# Side-chain replacements in a minibinder against a Carnobacterium DUF4352 protein

The starting design is an 82-residue helical minibinder that lies across a DUF4352 domain-containing protein from Carnobacterium. None of these binders has been made or assayed, so all structures and outcomes are computed.

Target: MKKYLWLLILCLVLVSTGCSSNNKKDDTGESRKTDHFSIEVEKVVSEPALKDDQLITLTFNVANSGKTDFAIGASDFYLKDSQDNKYKINGNHPNFGDDVKKGTSLKGEGFYQLPENETAFTVVYQPFKTVEAEWFIVLPKK

Starting design: DKEIIKILEKLEDILDQILDILENMVAKLEEKIEEIKKKGGEDSEIVKILEKIIDIIIPIMTKVKKMRDAVVQKLQRLENNQ

The predicted pose of the binder on its target:
Amino acid sequence: MKKYLWLLILCLVLVSTGCSSNNKKDDTGESRKTDHFSIEVEKVVSEPALKDDQLITLTFNVANSGKTDFAIGASDFYLKDSQDNKYKINGNHPNFGDDVKKGTSLKGEGFYQLPENETAFTVVYQPFKTVEAEWFIVLPKK
Amino acid sequence: DKEIIKILEKLEDILDQILDILENMVAKLEEKIEEIKKKGGEDSEIVKILEKIIDIIIPIMTKVKKMRDAVVQKLQRLENNQ
Repeated sequence: MKKYLWLLILCLVLVSTGCSSNNKKDDTGESRKTDHFSIEVEKVVSEPALKDDQLITLTFNVANSGKTDFAIGASDFYLKDSQDNKYKINGNHPNFGDDVKKGTSLKGEGFYQLPENETAFTVVYQPFKTVEAEWFIVLPKK
Repeated sequence: DKEIIKILEKLEDILDQILDILENMVAKLEEKIEEIKKKGGEDSEIVKILEKIIDIIIPIMTKVKKMRDAVVQKLQRLENNQ
């Protein structure tokens, strides 16, 4: 029951991002509380890539104010477009992954590749079966 | 490269299943601890034992997760280079 309530709250956040309004609603810089961490998507950078793609670099701030040491890495996140296509890490880049000791924080980068025409996407944190957090990201206009 | 990719996909799936089991074990232990603490037993012997069991499981989850992350990194590198 607690996990269903958490999922329901997450769904409400997705709806509240204003996908129907066409207004720019960007969660960059927002923190989310998860089972083990408070996670912020601090920075989003897009660069041109081959074959009409773009390389997305996400910078995460991860704080462990919990009771246990725990691991986190870029492979725990994926990007999702409006059609629910999922984009995992780009394996040719130095994706972060490390232990975060209780009471400490770390900053890490994840690298993902999207089609060039995507101007917004959802960052999804799913270390296990359950989605624990989501951020709606709007890229700056080029 | 297709045969290696299939092996890595199976390995990722196995590691994900192990992580799901371990996460469920931790979640159930934490639920039990919370129940006992609601009754004012936060310093009880039972809570201390359950917390020690969690402390044993967490390093195991960390090792499995690091293996899984390495598998995903390699799998995605091979798939990106196809």

The binder's second helix supplies most of the interface. It runs from target F70, past the acidic target residues D76 and D99, to a target loop spanning K88 to N95. The first helix rests against target F128 and K129.

Each mutant is built on the running best, initially the starting design, and its replacements are kept only if predicted binding improves.

## R68L

Where R68L is made, this binder's predicted affinity slips. Binder R68, on the second helix, hydrogen-bonds to target S75, whereas leucine finds no lasting partner. A nonpolar side chain seems to have little to engage here.

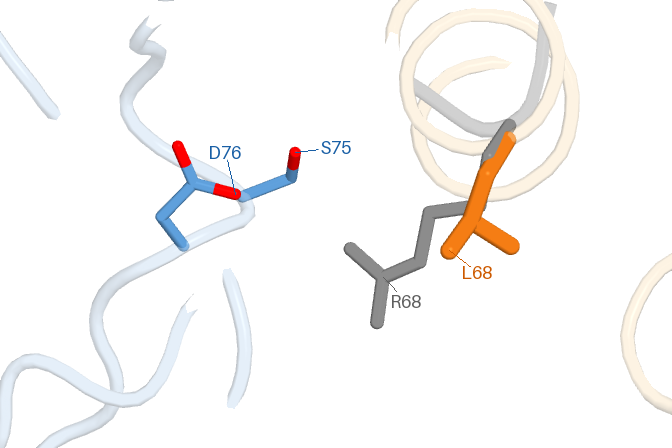
R68L beside target S75 and D76, with the old side chain gray, the new one orange and target residues blue. Throughout, dashed lines are the polar contacts of just the one model drawn; only those that persist from model to model count as bonds in the text.

## E23M

Note on E23M: predicted binding stays put. Binder E23, on the first helix, touches target F128 but sits near the like-charged target D35. Methionine keeps the ring contact and removes the charge, while binder M61 loses its own contact with that ring. These effects may cancel.

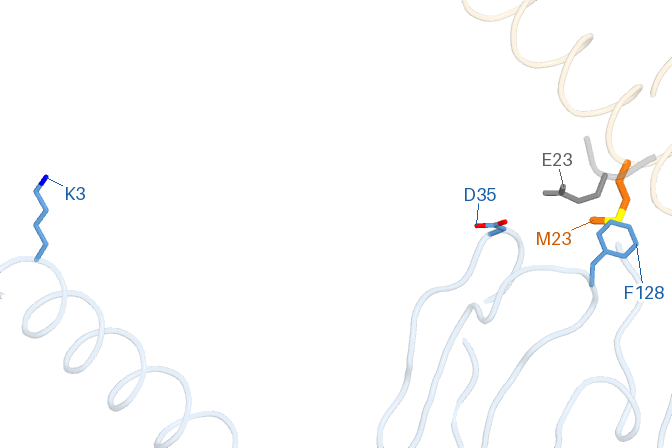
E23M with target K3, D35 and F128.

## N81L

The N81L variant's modelled binding falls short of the running best. Binder N81, at the end of the second helix, hydrogen-bonds to target N92. Leucine's side chain cannot do so and only grazes that residue, which probably explains the loss.

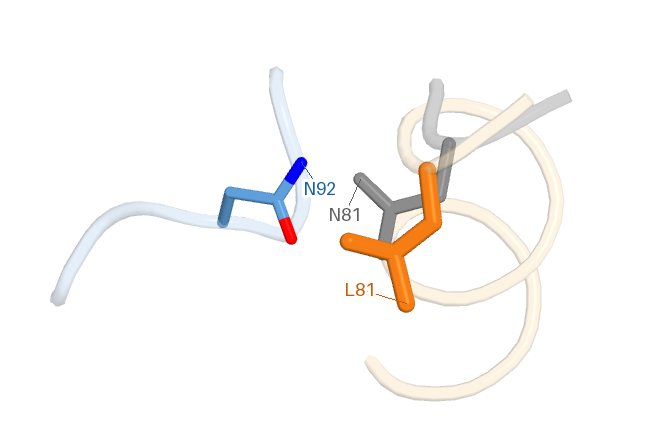
N81L with target N92.

## M61V

Where M61V is made, computed affinity is preserved. Valine, like binder M61, lies against target F70 and F128, so a smaller hydrophobic group appears sufficient for this aromatic patch. Binder E12 also gains a salt bridge to target K88, but with no net improvement, methionine stays.

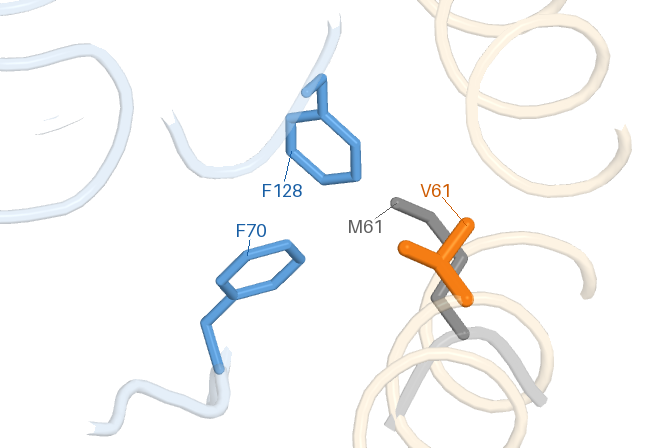
M61V with target F70 and F128.

## T62R/N80Q

Note on T62R/N80Q: predicted binding goes up. Both original residues, on the second helix, scarcely reach the target. Binder R62 now lies against target D69 and F70 and forms a salt bridge with target D99. Binder Q80 hydrogen-bonds to the backbone of target I89 and G91 and touches target N90.

Longer side chains seem to close both gaps, although neither replacement can be credited alone. This mutant becomes the running best.

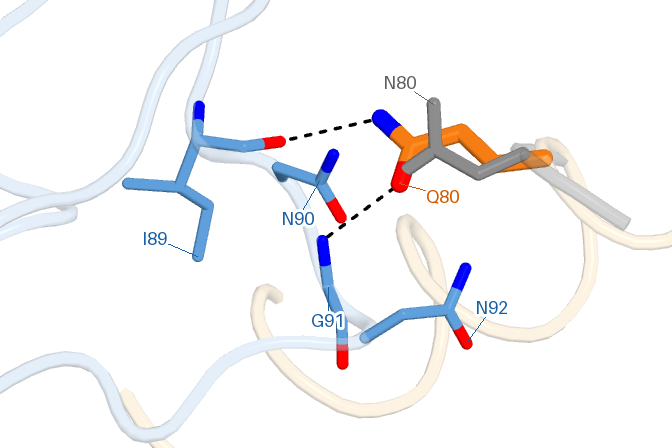
N80Q with target I89, N90, G91 and N92.

## Q73L

The Q73L variant is predicted to underperform the running best by a wide margin. Binder Q73 rests on target I89 and hydrogen-bonds to target N95 and the backbone of target G91 and H93. Leucine merely brushes this loop, and binder I58 and M61 lose contact with target F70. The glutamine amide probably anchors the helix, and new first-helix contacts with target F128 do not compensate.

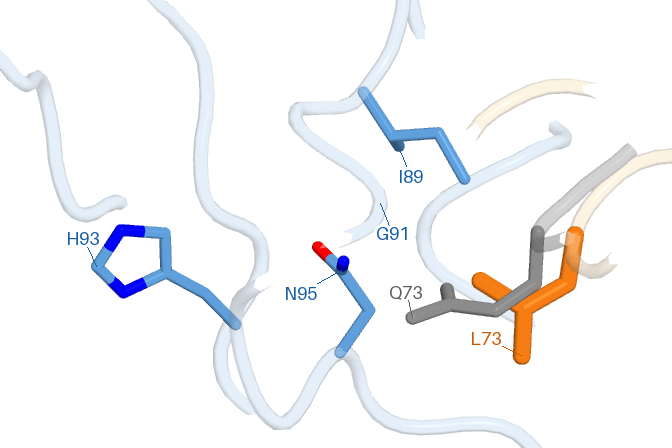
Q73L with target I89, G91, H93 and N95.

## R77K

Where R77K is made, expected affinity holds about level. Lysine leans on target G91 just as binder R77 does, suggesting that either long, positive side chain serves. Arginine is retained.

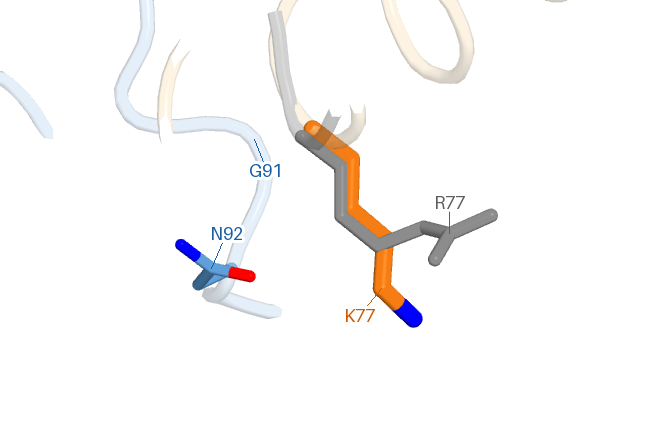
R77K with target G91 and N92.

## K66T

Note on K66T: computed binding goes down sharply. Binder K66 forms a salt bridge with target D99, which the short, neutral threonine hardly reaches. Binder I58, M61 and V72 also lose hydrophobic contacts, so the charge pair may help seat the helix.

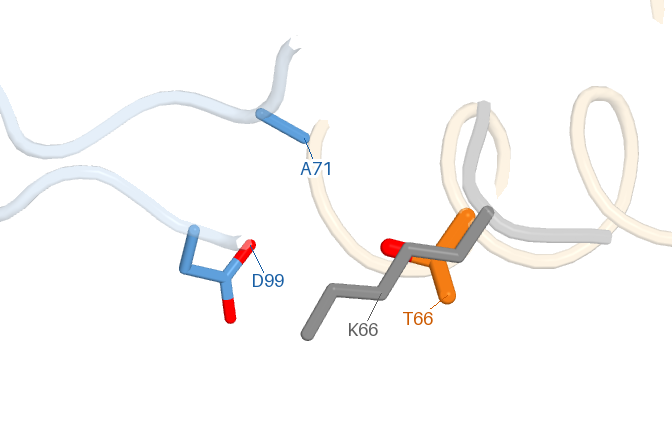
K66T with target A71 and D99.

## R68L/D69E

The R68L/D69E variant's predicted binding falls far below the running best. Before the change, binder R68 only skims target S75, while binder D69 hydrogen-bonds to it. The mutant cannot be placed reliably on the target, so its contacts offer no explanation. R68L is unfavorable alone in the starting design, but the share due to D69E is unknown.

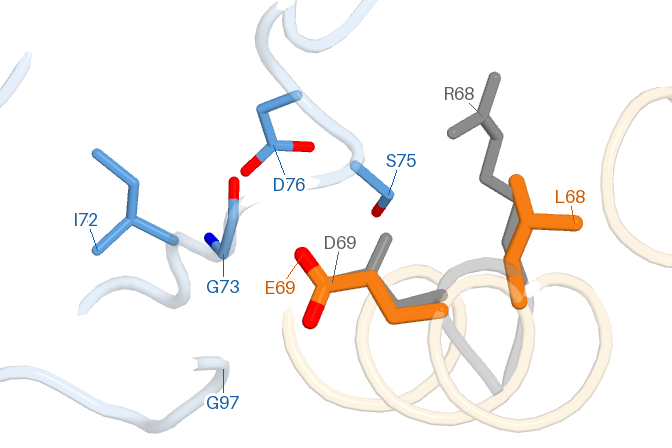
R68L/D69E with target I72, G73, S75, D76 and G97.

## R77T

Where R77T is made, modelled affinity slips. Threonine keeps the contact with target G91 and adds a hydrogen bond to its backbone. However, binder I58, M61 and V72 lose contact with target F70, F128 and I89, respectively. A short side chain may gain its local bond at the expense of the wider fit.

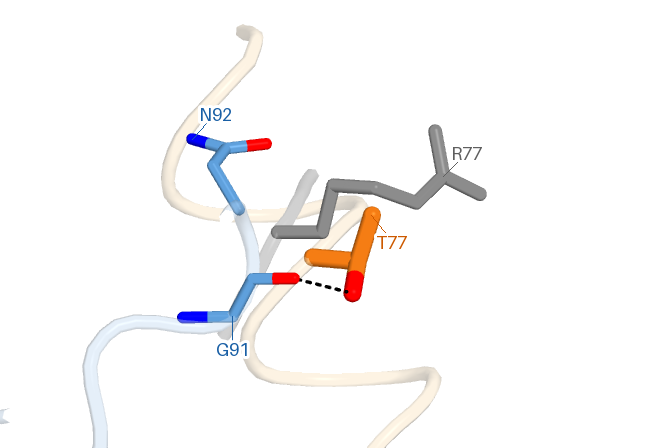
R77T with target G91 and N92.

## Q76D

Note on Q76D: predicted binding drops steeply. Binder Q76 lies along target K88 and I89. Aspartate keeps the latter contact and hydrogen-bonds to the target G91 backbone, but leaves target K88, while binder V72 loses target I89. Glutamine's reach and neutrality may matter more than the added bond.

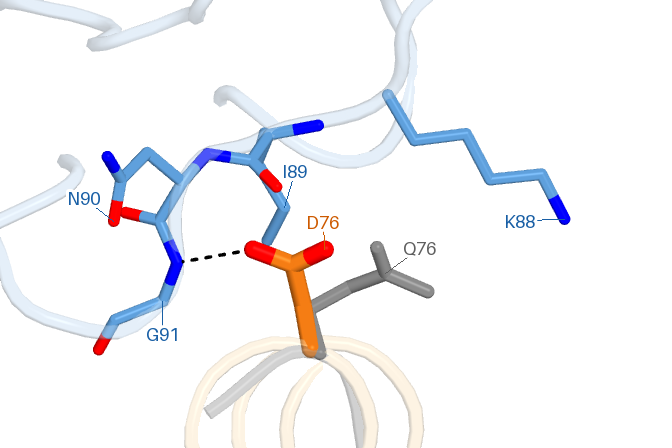
Q76D with target K88, I89, N90 and G91.

## R62Y

The R62Y variant's computed binding greatly underperforms the running best. Tyrosine touches target F70, A71 and D99, but gives up binder R62's contact with target D69 and trades its salt bridge to target D99 for a hydrogen bond. These acidic neighbors probably favor a positive charge over an aromatic ring.

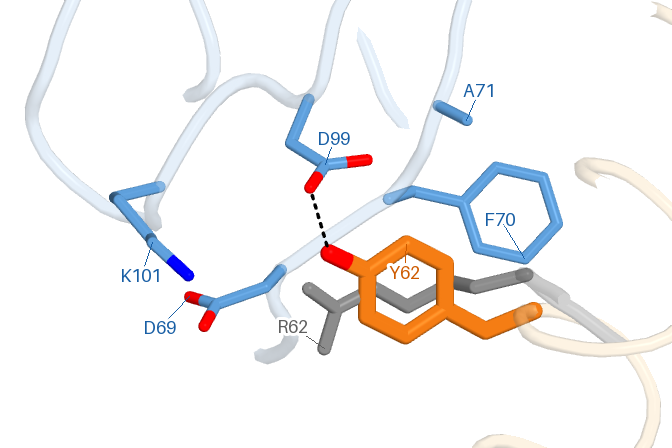
R62Y with target D69, F70, A71 and D99.

## Q73M

Where Q73M is made, predicted affinity plunges. Methionine settles against target G73, S75 and I89, but binder Q73's hydrogen bonds to the loop disappear. Since methionine makes fuller contact than leucine and still fares poorly, the missing amide is the likely common cause.

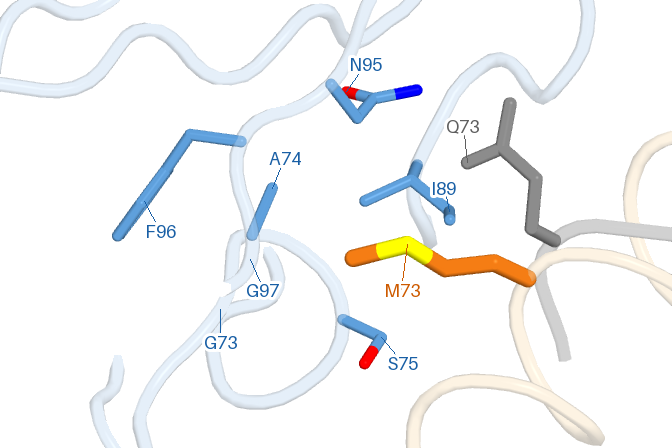
Q73M with target G73, S75, I89 and N95.

## R68F

Note on R68F: modelled binding goes down a long way. Binder R68 has only a glancing contact with target S75 in the running best, and phenylalanine has no stable one, so local contacts explain little. Elsewhere, binder Q73 loses its bond to the target G91 backbone, and binder V72 leaves target I89. The cost may therefore be indirect.

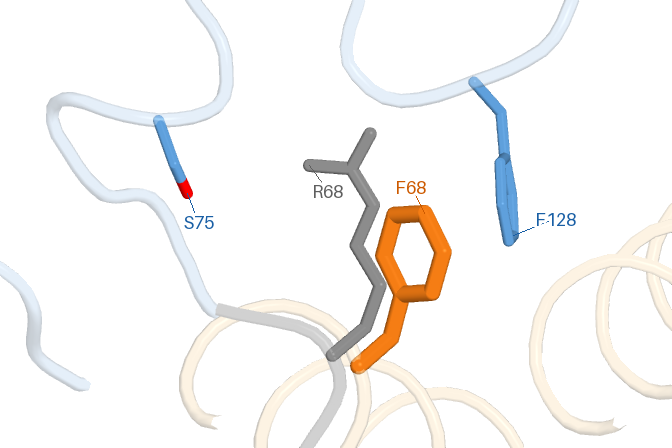
R68F with target S75 and F128.

## K65R/N81H

The K65R/N81H variant's expected binding trails far behind the running best. Arginine preserves binder K65's contact with target A71 and salt bridge to target D76, adding a bond to the target A71 backbone. Histidine loses binder N81's hydrogen bond to target N92, and binder R62 comes away from target D69 and F70. The lost bond echoes N81L, but either replacement could be responsible.

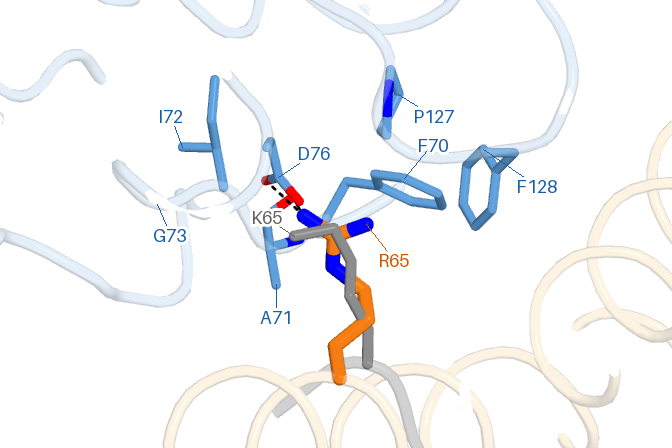
K65R with target F70, A71 and D76.

## D69H

Where D69H is made, this binder's predicted affinity climbs. Binder D69 hydrogen-bonds to target S75 but puts a negative charge near target D76. Histidine keeps that bond, touches target N95 and G97, and hydrogen-bonds to the target F96 backbone. Relief of repulsion and a fuller fit probably both help, and this mutant becomes the running best.

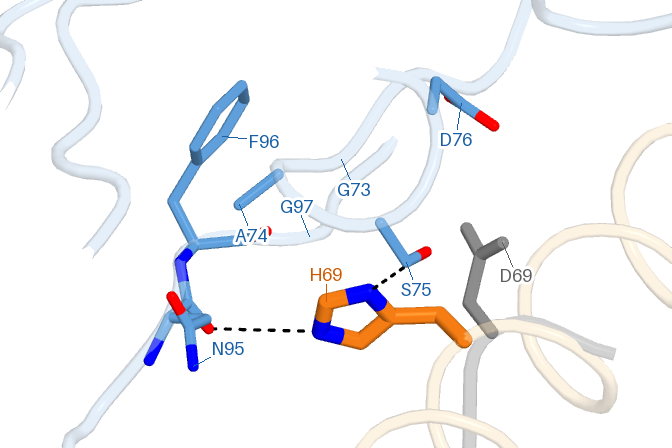
D69H with target S75, D76, N95, F96 and G97.

## The final design

The best design overall is T62R/D69H/N80Q. It is predicted to bind far better than the starting design, with a confidently modelled interface.

Final design: DKEIIKILEKLEDILDQILDILENMVAKLEEKIEEIKKKGGEDSEIVKILEKIIDIIIPIMRKVKKMRHAVVQKLQRLEQNQ

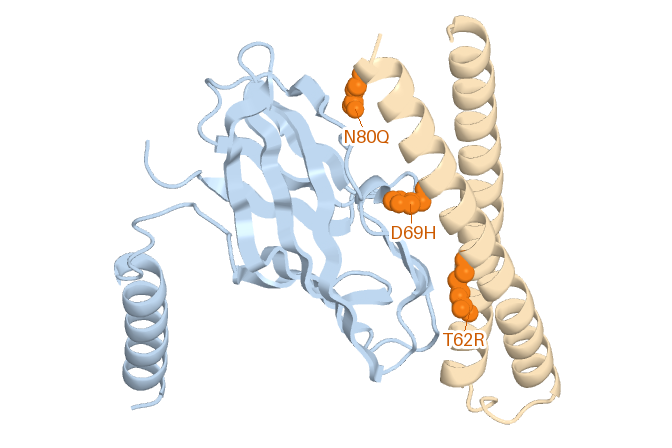
The final complex, with the target pale blue, the binder pale orange and the T62R/D69H/N80Q side chains as orange spheres.

## What this target wants from a binder

Opposite the target's acidic D69, D76 and D99, the predictions favor long, positive side chains, supplied by binder R62, K65 and K66. At binder position 69, they prefer histidine, which hydrogen-bonds without bringing another negative charge.

Along the target loop from K88 to N95, they favor amides: binder Q73, Q76 and N81, plus Q80, whose benefit is seen only alongside R62. Binder position 77 accepts arginine or lysine. Target F70 and F128 are covered by the hydrophobic binder residues L19, I58 and M61, with valine tolerated at 61.

The predictions argue against hydrophobic replacements at binder positions 68, 73 and 81, removing the positive charge at 62 or 66, and short side chains at 76 or 77, even when these add a hydrogen bond.